A nanobody against a bird BTB domain

How does a protein grip a surface where oily side chains lie next to polar and charged ones? Burying hydrocarbon is favorable, but any polar group buried along with it gives up its water and needs a new partner. That is the problem posed by this site on a BTB domain-containing protein from Neognathae, a group of birds.

The target sequence is: MGGRVQISFPQHAAALLESLNLLRLEGKFCDVHVHVGGRIFPAHKSVLAAASPFFHDKLLLQDGARLLLPPAIDPDAFEGLLHLIYSGHGGGAGVPVGGSGGIL

The starting nanobody is: QVQLQESGGGLVQAGGSLRLSCAASGSGDSYFFMGWYRQAPGKQREFVAISIDRLTAYAGSVKGRFTISRDNAKNTVYLQMNSLEPEDTAVYYCNVASSDEAYWGQGTQVTVSA

This is the structural model for those sequences.
Amino acid sequence: MGGRVQISFPQHAAALLESLNLLRLEGKFCDVHVHVGGRIFPAHKSVLAAASPFFHDKLLLQDGARLLLPPAIDPDAFEGLLHLIYSGHGGGAGVPVGGSGGIL
Amino acid sequence: QVQLQESGGGLVQAGGSLRLSCAASGSGDSYFFMGWYRQAPGKQREFVAISIDRLTAYAGSVKGRFTISRDNAKNTVYLQMNSLEPEDTAVYYCNVASSDEAYWGQGTQVTVSA
């Protein structure tokens, strides 16, 4: 039998996302500014693209640091979706949040 | 030219359910943003629900009672409305968006009686 050791970090994904969210909130290492209804949300292209086929395709087609979303999109709803992208949820089902928040 | 047609509205008693549908026709563009808004008489149009890919968000007043879903093969977005309250009475509008363009439906009336 081999002598391999299985090393696992069960909280690794959640801890990484929490750290990425802190970086986002501080504006650190952000490579895109998402414009929604006159508000600006700094973010990481790689995180958006990994979470969303829409952002994946949009960011592949555009090489700029600015992404303008359609004006009908509610900025408060988008802020909630952005928080859900970076914080995730624990069961694969979305968790509704109050006000203009969102779920996954 | 894209056209949106909402359906499924009507009169229902408080505690009841309705399922709204919105079918898109016209242009063949992919619609990544699909959502529902509502407007009660004398009030501004307000956000109800949005779907971006598999991500969804809801207004606090409808969270846990309403569910947005979509059938991309039919270019159709749905709003399942459960546990309806008289305060949900409004004209409901669907909204879809592609790249730089957004389109609105004509609206469907939902009336919830006590």
């Amino acid at each position: 039998m081999g002598g391999r050791v299985q090393i696992s970090f069960p909280q690794h994904a959640a801890a990484l996302l929490e750290s990425l969210n802190l970086l986002r909130l501080e504006g650190k290492f952000c490579d895109v500014h998402v414009h929604v209804g006159g508000r600006i949300f700094p973010a990481h292209k790689s995180v958006l693209a990994a979470a969303s086929p829409f952002f994946h395709d949009k960011l592949l087609l555009q090489d700029g640091a600015r992404l303008l979303l359609p004006p009908a999109i509610d900025p408060d709803a988008f802020e909630g979706l952005l928080h859900l992208i970076y914080s995730g949820h624990g069961g694969g089902a979305g968790v509704p949040v109050g006000g203009s928040g969102g779920i996954l | 030219q894209v056209q949106l047609q909402e359906s499924g509205g009507g009169l229902v008693q408080a505690g009841g359910s309705l399922r709204l549908s919105c079918a898109a026709s016209g242009s063949g563009d992919s619609y990544f943003f699909m959502g529902w808004y509502r407007q009660a008489p004398g009030k501004q149009r307000e956000f109800v629900a949005i779907s971006i890919d598999r991500l969804t968000a809801y207004a606090g007043s409808v969270k846990g009672r309403f569910t947005i879903s979509r059938d991309n093969a039919k270019n159709t977005v749905y709003l399942q409305m459960n546990s309806l309250e008289p305060e949900d009475t409004a004209v409901y509008y669907c909204n879809v968006a592609s790249s730089d363009e957004a389109y609105w439906g004509q609206g469907t009336q939902v009336t919830v009686s006590a």

Every structure and outcome here comes from computation, and none has been measured in a lab. Residues are numbered sequentially along each chain, not by an antibody scheme. All changes are in the binder, and each mutant is built on the running best and compared with it.

The binder's CDR2 loop starts with I50 against target A77 and L81, and I52 against target L81. What happens if both take on a charge, with I50D and I52R? The pair is predicted to destabilize the complex severely, and no reliable pose emerges. Burying charges against hydrocarbon is probably too costly, though neither change can be blamed alone.

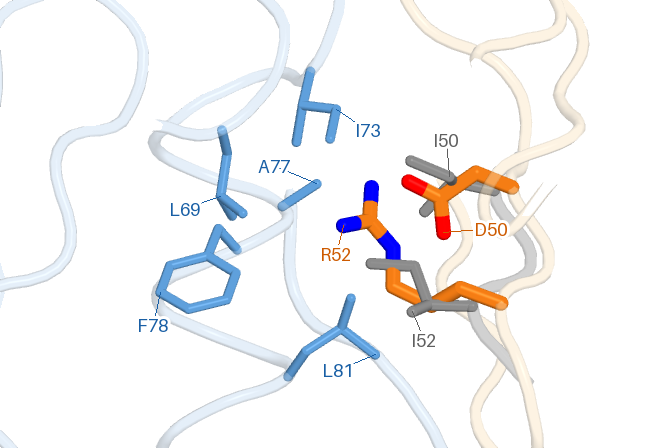
I50D and I52R are laid onto the earlier pose near target I73, A77 and L81, with old side chains gray, new ones orange and target residues blue. Throughout, dashed lines are the polar contacts of just the one model drawn; the description keeps to bonds found in a majority of the models.

What about I52L with T56A, where binder I52 rests on target L81 and its CDR2 neighbor T56 only grazes target L81 and L84? This mutant is predicted to stabilize the complex and becomes the running best. The pose shifts, and the leucine meets target F54 and F55 as well as L81, while the alanine remains peripheral. Leucine branches farther from the backbone, which may improve its reach, but the gain belongs to the pair.

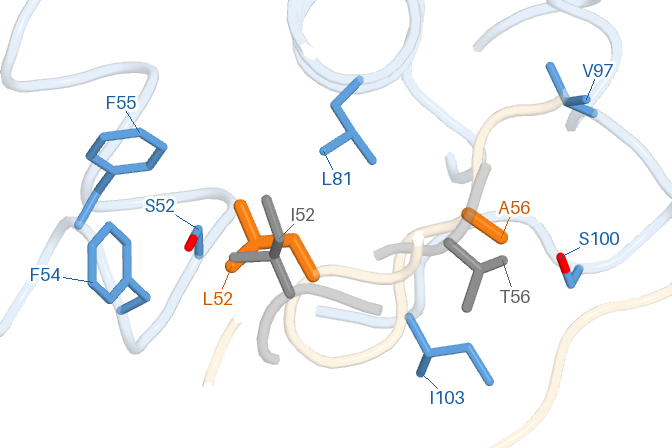
I52L and T56A are shown with target F54, F55 and L81.

Binder L52 now lies against target F54, F55 and L81. How does an aromatic ring fare there, in L52Y? It is predicted to destabilize the complex greatly, leaving no trustworthy pose. Tyrosine may be too bulky, and its hydroxyl may lack a partner.

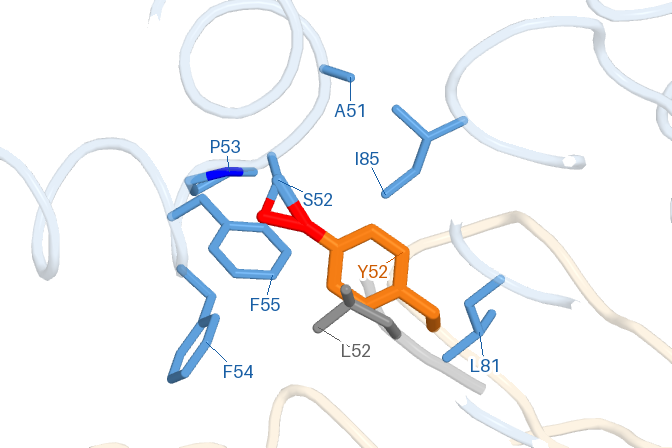
L52Y is shown with target F54, F55, L81 and I85.

Next in CDR2, binder D53 touches target S52 and P53, and hydrogen bonds to S52 and the backbone of target F54. What does D53I do? A large destabilization is predicted, and the binder finds no convincing placement. Isoleucine's side chain cannot form hydrogen bonds, so those target groups presumably lose their partner.

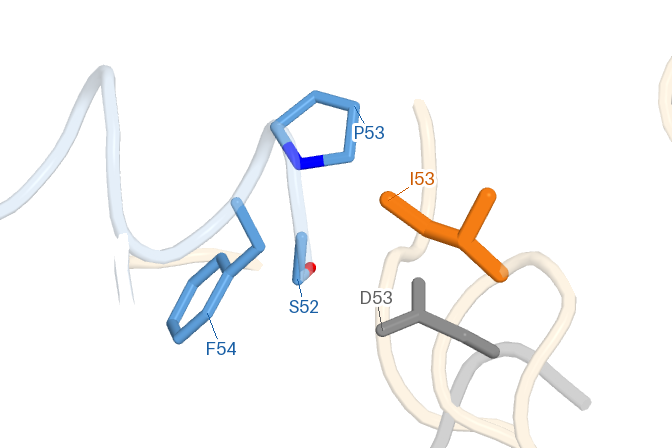
D53I is shown with target S52, P53 and F54.

What if binder L52, among target F54, F55 and L81, shrinks by a carbon in L52V? The change is predicted to destabilize the complex. Valine keeps target F54 and L81 but misses F55. Binder Y37 also loses target D74, and binder I50 loses target A77. The shorter side chain seems to underfill the space.

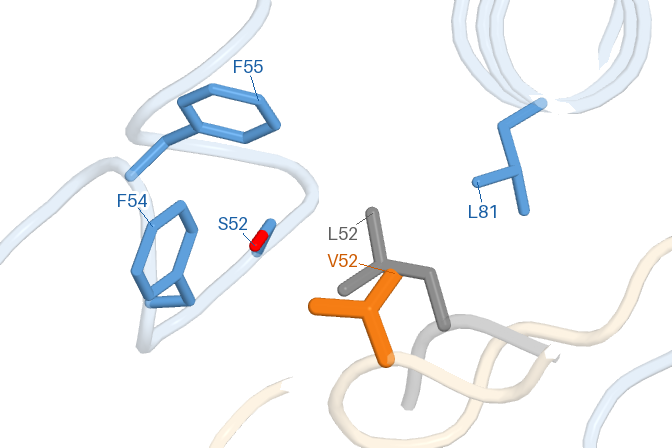
L52V is shown with target F54, F55 and L81.

In CDR3, binder D100 only brushes target K58 and P70. Does swapping charge for hydrocarbon with D100L matter? Predicted stability is essentially unchanged, so the running best stays. The pose shifts and leucine makes no lasting contact, suggesting that this position contributes little.

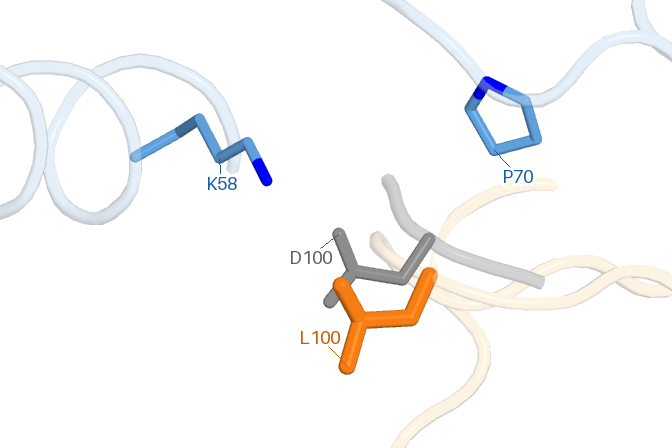
D100L is shown with target K58 and P70.

Binder S98, also in CDR3, just reaches target P70. What comes of adding a methyl group with S98T? It is predicted neither to stabilize nor to destabilize the complex, and is not kept. Although the pose moves, threonine only skims the same proline, so the methyl probably has little to bury against.

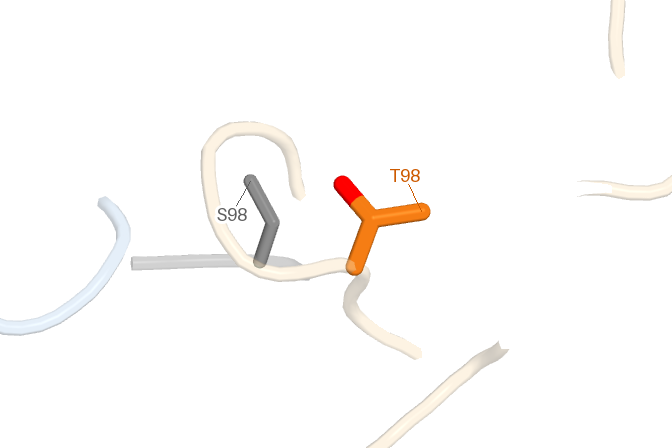
S98T is shown, with no target residue close enough to draw.

Back in CDR2, binder R54 leans on target I103, and binder L55 on target L84 and I85. What follows from trimming both, with R54G and L55V? Together they are predicted to destabilize the complex. In a shifted pose, glycine has no steady contact and valine sits on target L81 and L84. Binder F32 gains target P53, but binder I50 loses target A77, binder L52 loses target F55, and binder D53 loses its bond to the backbone of target F54. Smaller side chains may leave the whole loop less well seated.

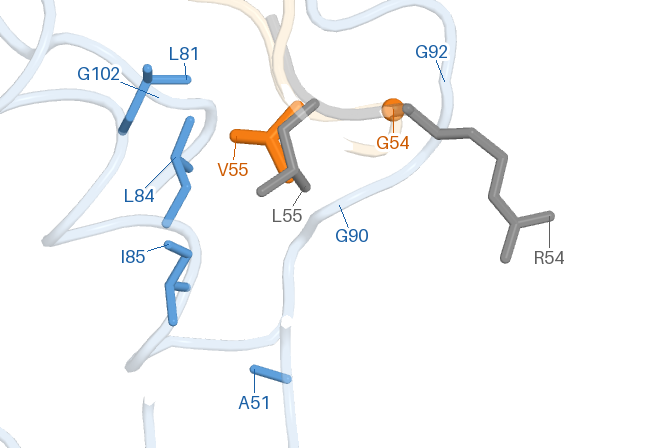
R54G and L55V are shown with target L81, L84, I85 and G102.

In CDR1, binder F32 touches target F54. What happens when its ring gives way to a carboxylate in F32D? This change is predicted to stabilize the complex, and it joins the running best. Aspartate still contacts target F54, and binder F33 picks up target P70. A smaller residue may let its neighbor settle, though the contacts do not explain why a charge suits this spot.

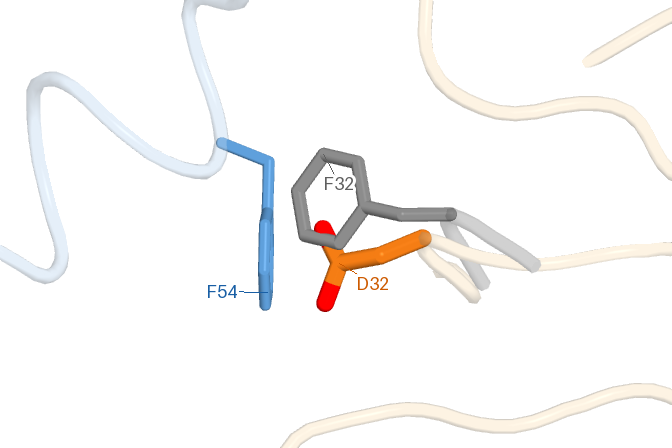
F32D is shown with target F54.

Binder L52 touches target F54, F55 and L81, while binder A57, also in CDR2, lies against target G80 and L81. How do L52P and A57Y fare together? They are predicted to destabilize the complex drastically, with no dependable pose. Proline could distort the loop and tyrosine could crowd the target helix, and either might be enough.

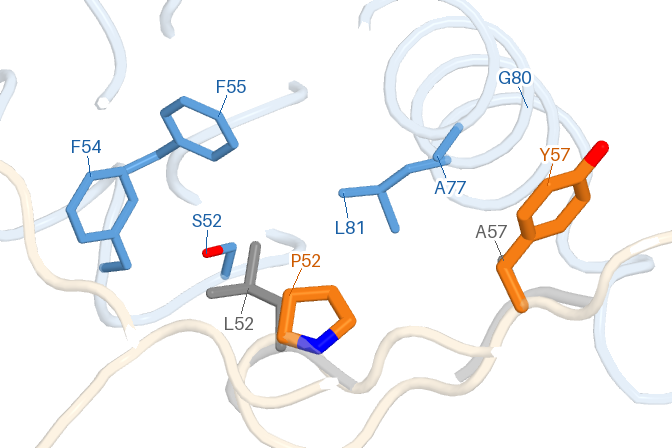
L52P and A57Y are shown with target F54, F55, G80 and L81.

Binder D53 sits by target P53 and bonds to target S52 and the backbone of target F54. What if the acid grows longer, in D53E? The predicted stability barely moves, and aspartate stays. Glutamate keeps those bonds and adds packing on target F54, while binder F33 loses target P70. Set beside isoleucine, this suggests that accepting hydrogen bonds matters more than exact length.

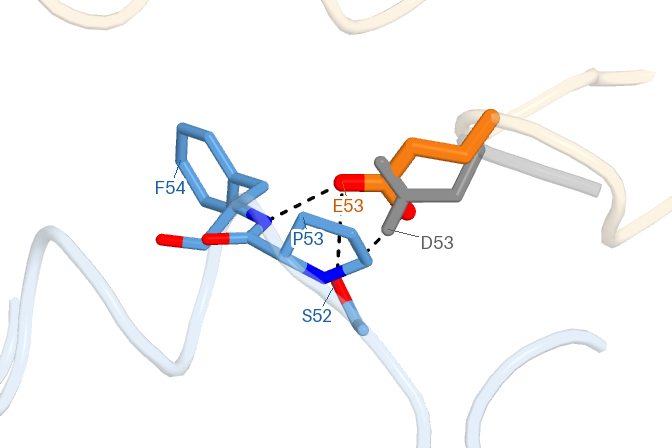
D53E is shown with target S52, P53 and F54.

Binder Y58 in CDR2 rests on target G101, and binder A102 in CDR3 lightly touches target A72. What do Y58D and A102T bring? The combination is predicted to destabilize the complex. Aspartate only grazes target G98, G99 and S100, while threonine presses on target A72. Losing the ring's broad surface may hurt, as may the added bulk at binder position 102, and this mutant cannot separate the two.

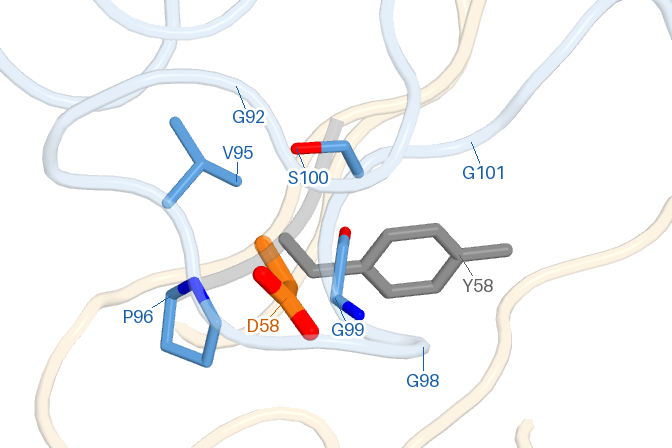
Y58D is shown with target G98, G99, S100 and G101.

In the running best, binder R54 only skims target G102, I103 and L104. What does a compact hydrophobic residue do there, in R54V? The prediction is that it destabilizes the complex. The pose shifts and valine packs on target I103, so a closer contact need not mean a better design.

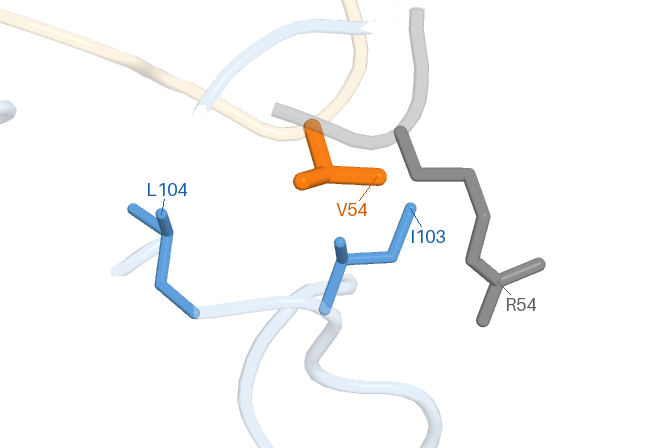
R54V is shown with target I103 and L104.

Binder L52 contacts target F54, F55 and L81, and binder S99 in CDR3 hardly reaches target K58 and P70. What is the effect of L52I with S99Q? This mutant is predicted to destabilize the complex. Glutamine packs against target K58 and hydrogen bonds to it and to the backbone of target L68, and binder D53 gains packing on target F54. Yet isoleucine, like valine, misses target F55. That loss may outweigh the new bonds, although glutamine is not tested alone.

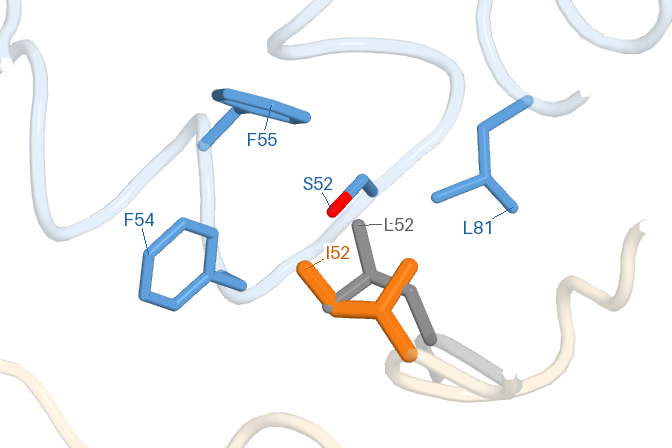
L52I is shown with target F54, F55 and L81.

And R54I, replacing the binder arginine that skims target G102, I103 and L104? It is predicted to destabilize the complex. Isoleucine holds no steady contact, though binder Y58 gains target L104. Arginine's length or polarity may suit this edge of the site, but the contacts do not settle why.

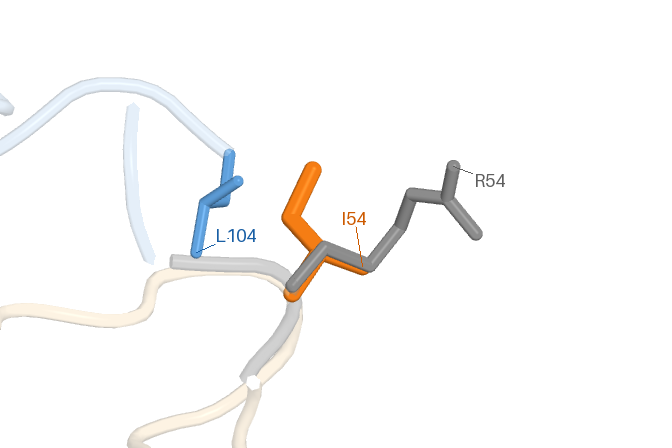
R54I is shown with target L104.

Binder A102 makes only a glancing contact with target A72. What does removing its methyl group with A102G do? The change is predicted to stabilize the complex, giving a new running best. Glycine itself still barely meets the target, but elsewhere in CDR3, N95 hydrogen bonds to the backbone of target A72, A97 packs on target I73, and S99 on target F54. Binder F33 gives up target L69 and P70, and binder I50 gives up target I73. Glycine's flexibility may let CDR3 settle closer.

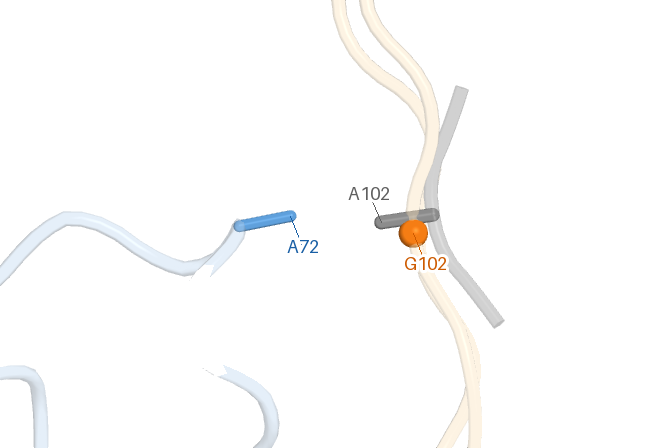
A102G is shown with target A72.

The best design overall carries F32D, I52L, T56A and A102G. It is predicted to form a far more stable complex than the starting nanobody, with moderate confidence in the modelled interface.

Its sequence is: QVQLQESGGGLVQAGGSLRLSCAASGSGDSYDFMGWYRQAPGKQREFVAISLDRLAAYAGSVKGRFTISRDNAKNTVYLQMNSLEPEDTAVYYCNVASSDEGYWGQGTQVTVSA

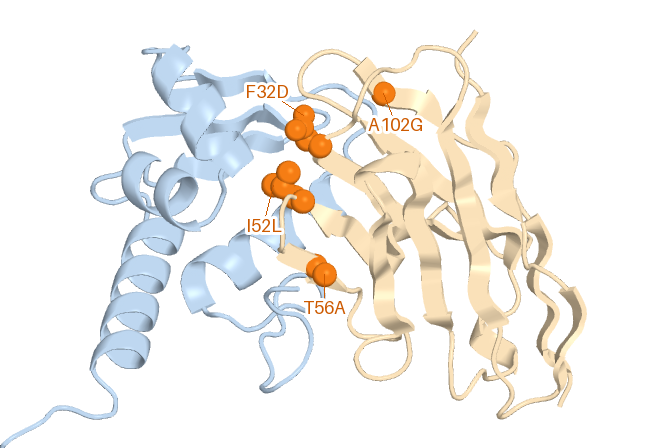
The whole final complex is shown with the target pale blue, the binder pale orange and the side chains that differ from the start as orange spheres.

So what does this target want? The predictions favor hydrophobic cover for its helical face, supplied by binder F33, F47, I50, L52, L55 and A57, with leucine at 52 reaching target F54, F55 and L81. Beside that patch they favor an acid at binder position 53, bonding to target S52 and the backbone of target F54. They also favor aspartate over phenylalanine at binder position 32, arginine at 54, and glycine at 102, with binder N95 and S99 bonding to target A72 and K58. Binder positions 98 and 100 appear indifferent to the changes tried. The predictions argue against charging binder positions 50 and 52 together, against a shorter or much bulkier residue at 52, and against valine or isoleucine at 54 or isoleucine at 53.